# Swaps in an antibody Fv against the bacterial UPF0434 protein DCZ38_04230

Target, possibly one domain of the protein: MLLNPKILDVIACPICKGKLHYDKQGQVLICKFHKLSFPIKNGVPIMQIQQAKSLFINSTNLVEKH

Starting Fv: VH: EVHLQQSGPELVKPGASVKMSCKTSGYDFTYSRMHWMKQSHGKSLEWIGGILILLDRTTYNQKFKVRATLTVGRSSSTAYMDLRSLTSEDSAVYYCVRIDLPTPKRSDVWGAGTTVTVSS VL: DIVLTQSPGSLTVSLGQRATISCRASESVSDDDYSWMHWYQQKPGQSPKLLIYRASNLKFGIPARFNGSGSGTDFALTINPVEADDVATYFCQQDYGSSWTFGGGTKLEIK

The predicted pose of the binder on its target:
Amino acid sequence: MLLNPKILDVIACPICKGKLHYDKQGQVLICKFHKLSFPIKNGVPIMQIQQAKSLFINSTNLVEKH
Amino acid sequence: EVHLQQSGPELVKPGASVKMSCKTSGYDFTYSRMHWMKQSHGKSLEWIGGILILLDRTTYNQKFKVRATLTVGRSSSTAYMDLRSLTSEDSAVYYCVRIDLPTPKRSDVWGAGTTVTVSS
Amino acid sequence: DIVLTQSPGSLTVSLGQRATISCRASESVSDDDYSWMHWYQQKPGQSPKLLIYRASNLKFGIPARFNGSGSGTDFALTINPVEADDVATYFCQQDYGSSWTFGGGTKLEIK
């Protein structure tokens, strides 16, 4: 049900090709460079660009904004 | 080479609206963020808002959210900003700024600016 | 909004000397991986020009005499050695928060 951490070695942001950051609590992969989150469902990242949500990066945590 | 051509200067009266344009030339209009900045003479910059063109998602500075509208014309590769209910405090140079999405590096291209003068 | 306070407001140095410009954020603009502070140069009548992104990364084409440093709330731009072409106003800018904000600027002059 959780993302296999080894996937982070072979997956990149589909938009910028940058490193993705795993937010385990939020169950998302984050592109910090363009402030986008990609949902993880049942341990499977949903890397379709249209499924990305915009987010704001706050001082201590990355949080999704509506 | 990416180029941003901004619309010409505007002289308007208080209470009017202005819609300025930022025409881009280049391959990647869709794969960009377009941001708009205000700079009053001799002052620093204020961020008005930005649009993630690929996903048609717009974020505004709360200060401007009521009066500013950011849009794009995809077929013309042009970004627009409509600023309403102008006062003398809106007299400034307004820049469009393109940020390239297909890179994790910060890469911005600035237009030359559109000067707006609000006179009584 | 995250307020950025630059110091000094203006700075006069001799050619060949070091100039240091400070930027302090009202709250941290750093996460675990990056500091989301950037530096711009603006000459009169011109658009701003990006020098440094994410605190310390030199933008392609910018001379190595420009250096960015800092993390959290405290950041600096250092120009060493200062050259005549560096006469400009310098701004820090953050995009960590929900709104981009800029510092008030530091005017660099050569005596």

Numbering is sequential along each chain. HC and LC mark the binder's heavy and light chains, and unmarked residues belong to the target.

The site centres on a target loop carrying Lys32, Phe33 and His34. LC Asp31 and LC Asp33 form salt bridges with Lys32, while LC Tyr34, LC Trp36 and LC Arg54 lie against Phe33. HC Arg33 and the CDR-H3 backbone hydrogen-bond to His34, and HC Leu54 covers Ile15 and Ile49. All structures and binding outcomes here are computed, not measured.

## HC L52S + LC R54W + LC D95T

Q: What does HC L52S + LC R54W + LC D95T do to binding?

A: It greatly impairs predicted binding relative to the start. Beforehand, HC Leu52 grazes Leu36, LC Arg54 rests on Phe33, and the LC Asp95 backbone hydrogen-bonds to Lys35. The candidate has no reliable modelled placement, and no single swap can be blamed.

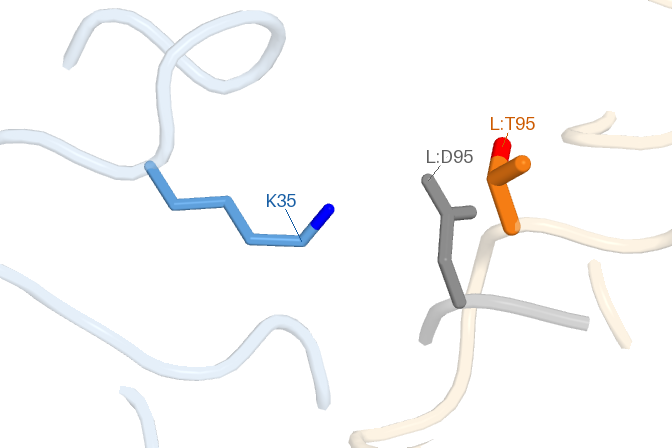
LC D95T is shown by Lys35, with the old side chain gray, the new one orange and the target blue. The close-ups each come from a single predicted structure, whose polar contacts are dashed; some don't hold up in repeat predictions, and the text doesn't count them.

## LC Y34W

Q: Is the binder worse after LC Y34W than the best design so far?

A: Yes, it is predicted to bind far worse. LC Tyr34 lies against Lys32 and Phe33, and with tryptophan no convincing complex emerges. Being aromatic is apparently not enough here, perhaps because the ring must fit closely.

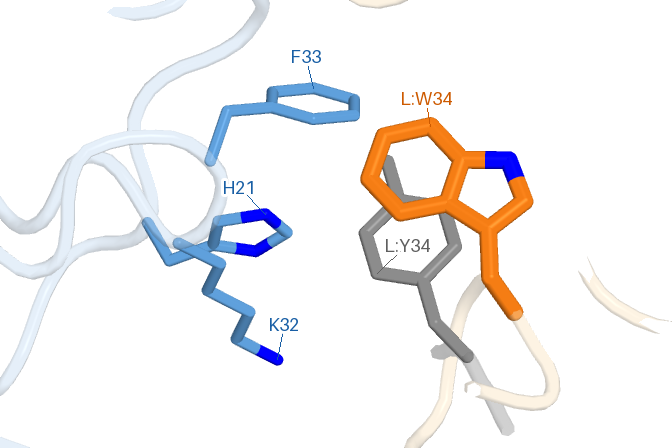
LC Y34W appears with target His21, Lys32 and Phe33.

## HC P102I

Q: Can I order HC P102I without worrying about losing binding?

A: Going by the prediction, yes: binding should improve. Both residues only brush Ile15 and Cys16, while the binder shifts and LC Asp95 loses its backbone hydrogen bond to Lys35. These contacts do not explain the gain, though removing proline's constraint may let CDR-H3 settle better. The swap is carried forward.

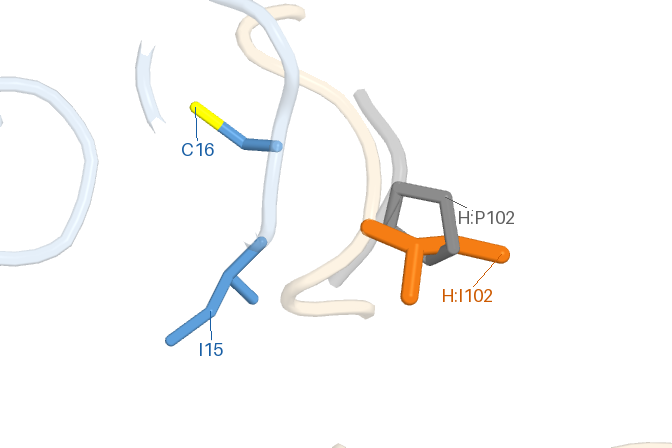
HC P102I is drawn beside target Ile15 and Cys16.

## HC P104G + LC Y34R + LC Y96T

Q: What happens to binding in the HC P104G + LC Y34R + LC Y96T candidate?

A: Predicted binding falls sharply, leaving no dependable complex. The swaps remove the HC Pro104 ring from Cys16, Gly18 and Phe33, and the LC Tyr34 ring from Lys32 and Phe33. LC Tyr96 has no lasting contact to lose. Lost packing and a positive charge near Lys32 could both contribute.

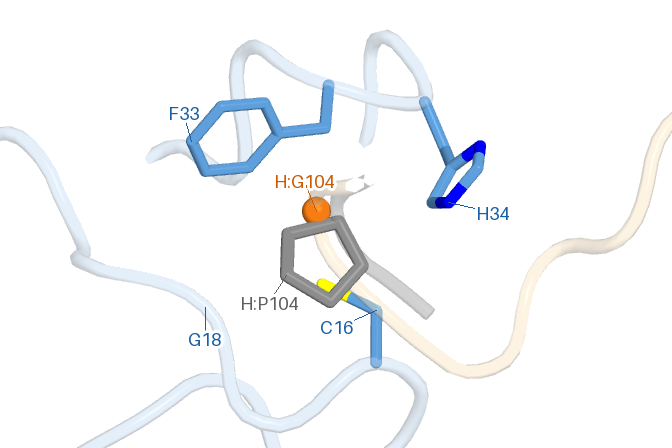
HC P104G is overlaid on the earlier pose with target Cys16, Gly18, Phe33 and His34.

## LC R54K

Q: How does LC R54K affect binding?

A: It severely impairs predicted binding. LC Arg54, in CDR-L2, leans on Phe33, and the lysine version cannot be placed reliably. Since the charge is preserved, arginine's flat guanidinium group, which suits aromatic rings, may be what matters.

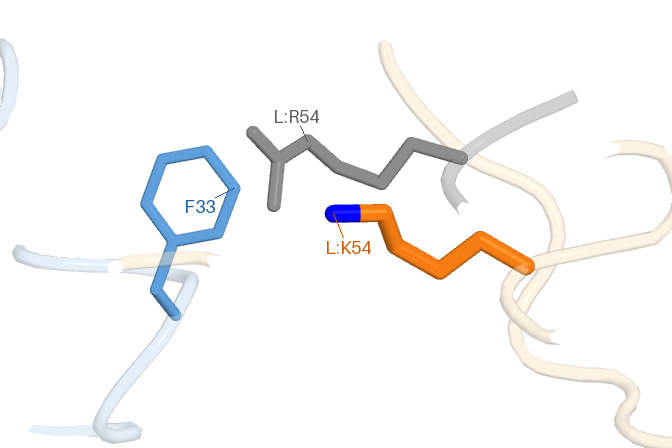
LC R54K is shown next to target Phe33.

## HC Y31F + HC R57Q + LC D33E

Q: Does HC Y31F + HC R57Q + LC D33E make a worse binder than the best design so far?

A: No, it is predicted to bind about the same. HC Phe31 keeps the Ile15 contact and adds Ile49, and HC Gln57 turns a faint touch on Ser54 into a hydrogen bond. The longer LC Glu33 still pairs with Lys32 and also reaches Lys19 and His21. Elsewhere, LC Asp32 pairs with Lys32 and LC Asp95 regains its bond to Lys35. The extra contacts bring no clear gain, and the swaps are not kept.

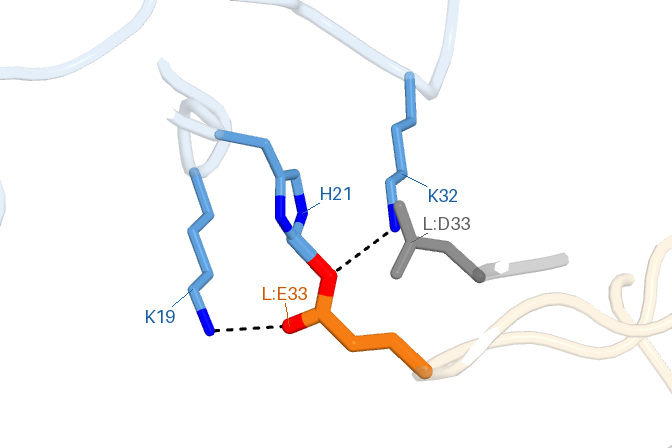
LC D33E appears with target Lys19, His21 and Lys32.

## HC L54V + HC L101F + LC Y34E

Q: Can I order HC L54V + HC L101F + LC Y34E and expect to keep binding?

A: No, predicted binding drops steeply, with no trustworthy placement. Valine may fall short of Ile15 and Ile49, which HC Leu54 covers, and phenylalanine may crowd His34, where HC Leu101 sits. Glutamate could pair with Lys32 but cannot replace the LC Tyr34 ring against Phe33. These possible costs cannot be separated.

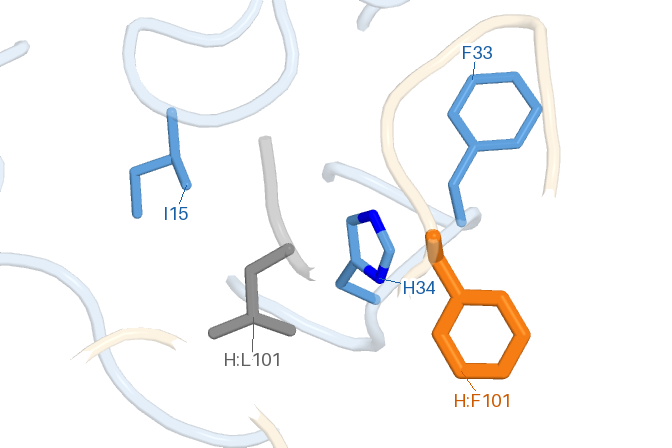
HC L101F is overlaid on the earlier pose with target Ile15, Phe33 and His34.

## HC T103P + LC W36M + LC S98L

Q: What becomes of binding with HC T103P + LC W36M + LC S98L?

A: It is predicted to go far down, and the bound arrangement is uncertain. HC Thr103 hydrogen-bonds to His34 through its backbone, which proline could distort. Methionine lacks the broad face that LC Trp36 offers Lys32 and Phe33. Either could matter, while LC Ser98 has no persistent contact.

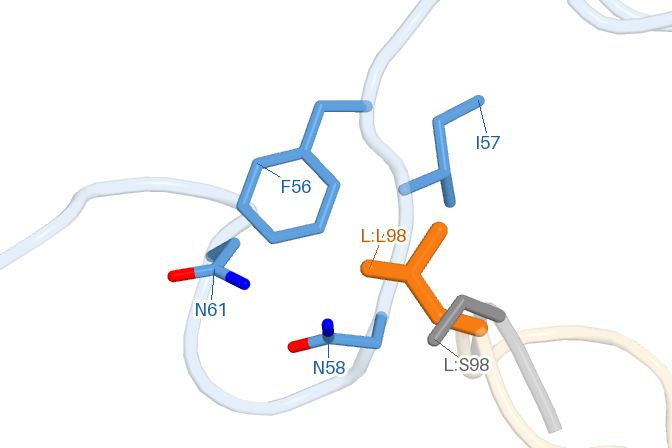
LC S98L is overlaid on the earlier pose with target Phe56, Ile57, Asn58 and Asn61.

## HC R33L + LC D31E + LC S98N

Q: What does HC R33L + LC D31E + LC S98N do to binding?

A: It strongly impairs predicted binding, and no credible complex results. Leucine's side chain cannot reproduce the hydrogen bond from HC Arg33 to the His34 backbone. Lengthening LC Asp31 might misalign its salt bridge with Lys32. LC Ser98 has no stable contact, but no swap is isolated.

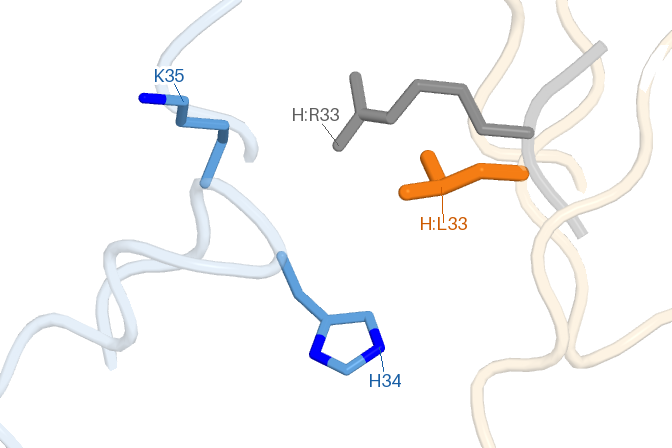
HC R33L is drawn with target His34 and Lys35.

## HC L55W + HC I102V + LC E27I

Q: Is HC L55W + HC I102V + LC E27I worse than the best design so far?

A: Yes, it is predicted to bind worse. HC Leu55 rests on Ala52 and Lys53, whereas tryptophan meets Ile15, Leu36 and Ala52 and hydrogen-bonds to the Ala52 backbone. HC Val102 still only grazes Ile15 and Cys16, and LC position 27 stays out of steady contact. The binder shifts, bringing LC Asp33 against His21 but taking HC Leu54 off Ile49. The bulkier ring may be displacing its neighbour.

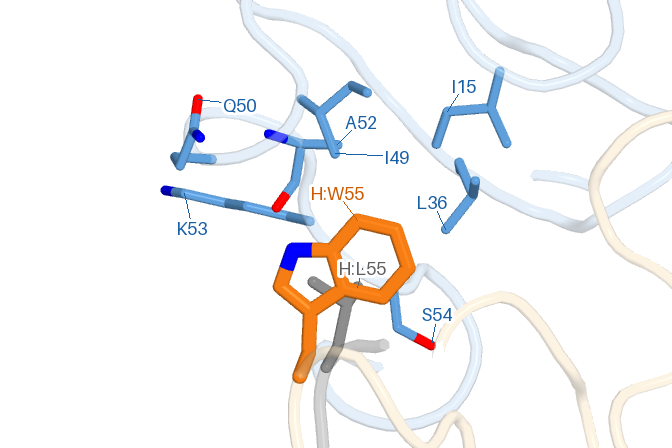
HC L55W is shown among target residues including Ile15, Leu36, Ile49, Ala52 and Lys53.

## HC Y31F + HC R33Y + LC R54D

Q: Can I order HC Y31F + HC R33Y + LC R54D without risking binding?

A: No, binding is expected to drop greatly. HC Tyr33 hydrogen-bonds to His34 and lies against it, but HC Phe31 leaves Ile15 and LC Asp54 loses Phe33. The shifted binder gains CDR-H2 contacts with Ile49, Ala52 and Phe56, while giving up packing on Lys53 and Cys16 and the HC Thr103 bond to His34. Given the LC R54K result, losing that arginine is a plausible contributor.

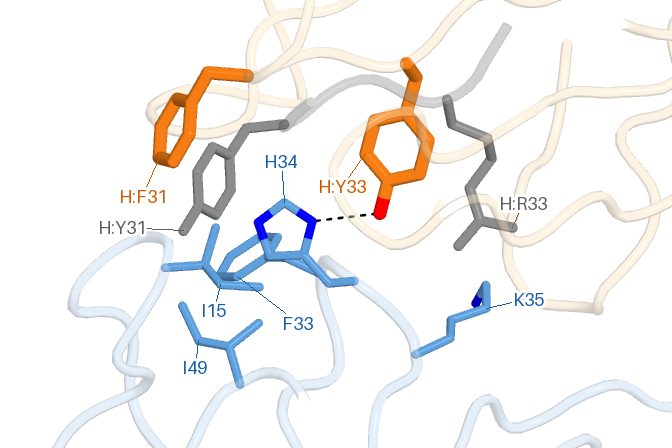
HC R33Y + HC Y31F appears with target Ile15, Phe33, His34, Lys35 and Ile49.

## HC R33Y + HC L55E + HC L101W

Q: What happens to binding in the HC R33Y + HC L55E + HC L101W candidate?

A: Computed binding falls a long way, with no clear placement. HC Arg33 and HC Leu101 both engage His34, so bulky rings there may crowd it. Glutamate also puts a charge where HC Leu55 lies against Ala52 and Lys53. Each swap's share is unknown.

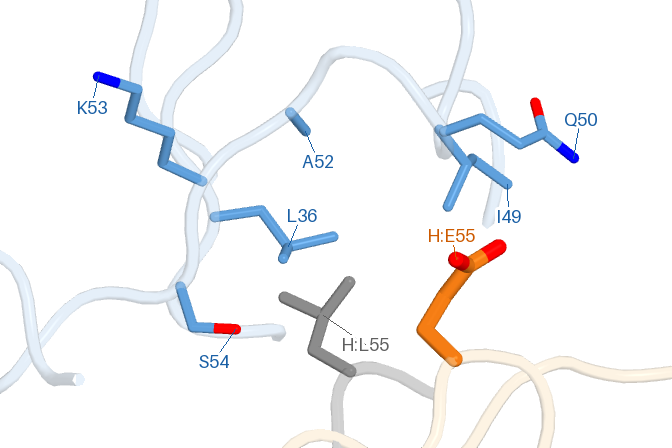
HC L55E is drawn with target residues including Leu36, Ile49, Ala52 and Lys53.

## LC Y34G

Q: What effect does LC Y34G have on binding?

A: It greatly impairs predicted binding and leaves the complex undefined. Glycine removes the side chain that covers Lys32 and Phe33. Since tryptophan also fares badly, this CDR-L1 position seems to need tyrosine's particular size and chemistry.

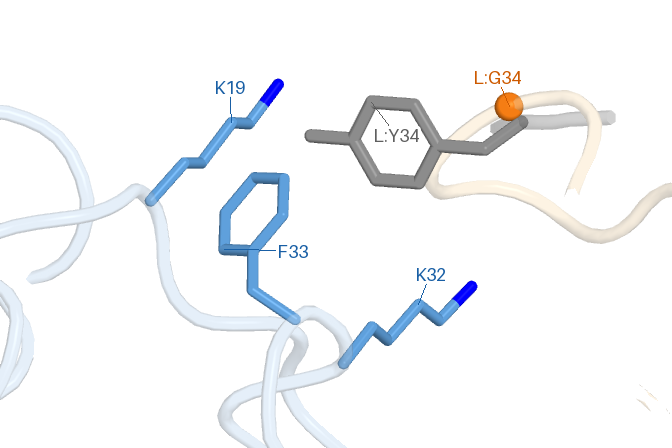
LC Y34G is overlaid on the earlier pose with target Lys19, Lys32 and Phe33.

## HC L101G + HC T103K + LC D95E

Q: Is the binder worse after HC L101G + HC T103K + LC D95E?

A: Yes, it is predicted to bind far worse than the best design so far, with no reliable placement. HC Leu101 and HC Thr103 hold His34 through backbone hydrogen bonds, while LC Asp95 only skims Lys35. Glycine removes leucine's packing and may loosen the loop, and lysine adds positive charge near a lysine-rich surface.

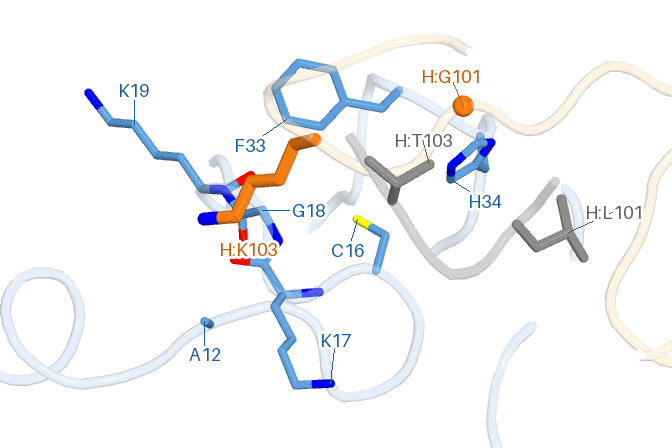
HC L101G + HC T103K is overlaid on the earlier pose with target residues including Cys16, Lys17, Lys19 and His34.

## HC I102S + LC D95E + LC S98P

Q: Can I order HC I102S + LC D95E + LC S98P without worrying about losing binding?

A: Yes, as modelled, binding should improve. The new residues touch only lightly: HC Ser102 on Ile15 and Cys16 as before, LC Glu95 on Phe33 as well as Lys35, and LC Pro98 newly on Ile57. Meanwhile, HC Arg33 trades its bond to the His34 backbone for hydrogen bonds to the Phe33 backbone and the His34 side chain, and packs against His34. The benefit may therefore be indirect, and no single swap earns the credit. All three are carried forward.

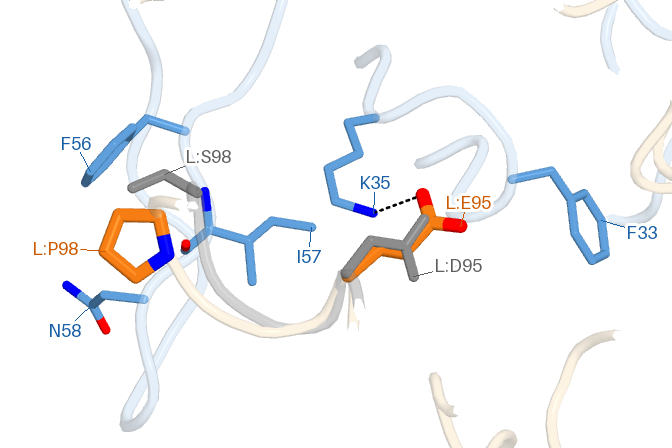
LC S98P + LC D95E appears with target Phe33, Lys35, Phe56, Ile57 and Asn58.

## The resulting design

The overall best carries HC P102S + LC D95E + LC S98P relative to the start. It is predicted to bind far better, with moderate confidence in its modelled interface.

Final Fv: VH: EVHLQQSGPELVKPGASVKMSCKTSGYDFTYSRMHWMKQSHGKSLEWIGGILILLDRTTYNQKFKVRATLTVGRSSSTAYMDLRSLTSEDSAVYYCVRIDLSTPKRSDVWGAGTTVTVSS VL: DIVLTQSPGSLTVSLGQRATISCRASESVSDDDYSWMHWYQQKPGQSPKLLIYRASNLKFGIPARFNGSGSGTDFALTINPVEADDVATYFCQQEYGPSWTFGGGTKLEIK

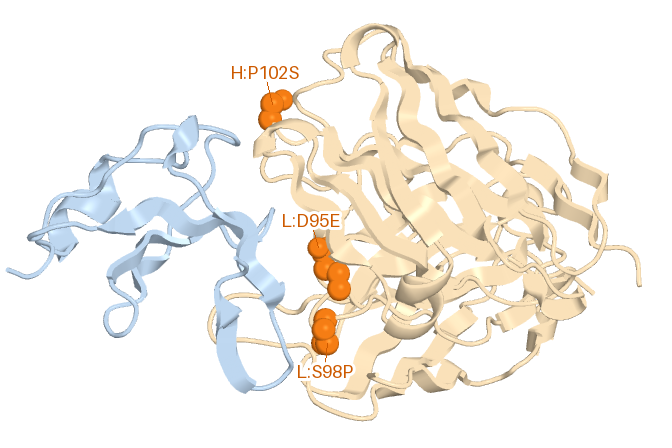
The whole final complex shows the target in pale blue, the binder in pale orange and side chains changed from the start as orange spheres.

## What this target wants

The predictions favor flat side chains around Phe33 and acidic ones beside Lys32. Single swaps make the clearest case for LC Tyr34 and LC Arg54. Support for LC Trp36 and LC Asp31 comes only from contacts and combined swaps, and LC position 33 appears to accept either acid.

Around His34, they favor keeping HC Arg33 and the backbone hydrogen bonds of HC Leu101 and HC Thr103. Nonpolar packing comes from HC Pro104 against Cys16, Gly18 and Phe33, and from HC Leu54 against Ile15 and Ile49. None of these positions is tested alone.

The predicted gains come from lightly touching positions: isoleucine in place of HC Pro102, or better, serine there together with LC Glu95 and LC Pro98. The predictions argue against replacing the residues that enclose Phe33 and His34, even with close chemical relatives, and against assuming that more contacts make a better design.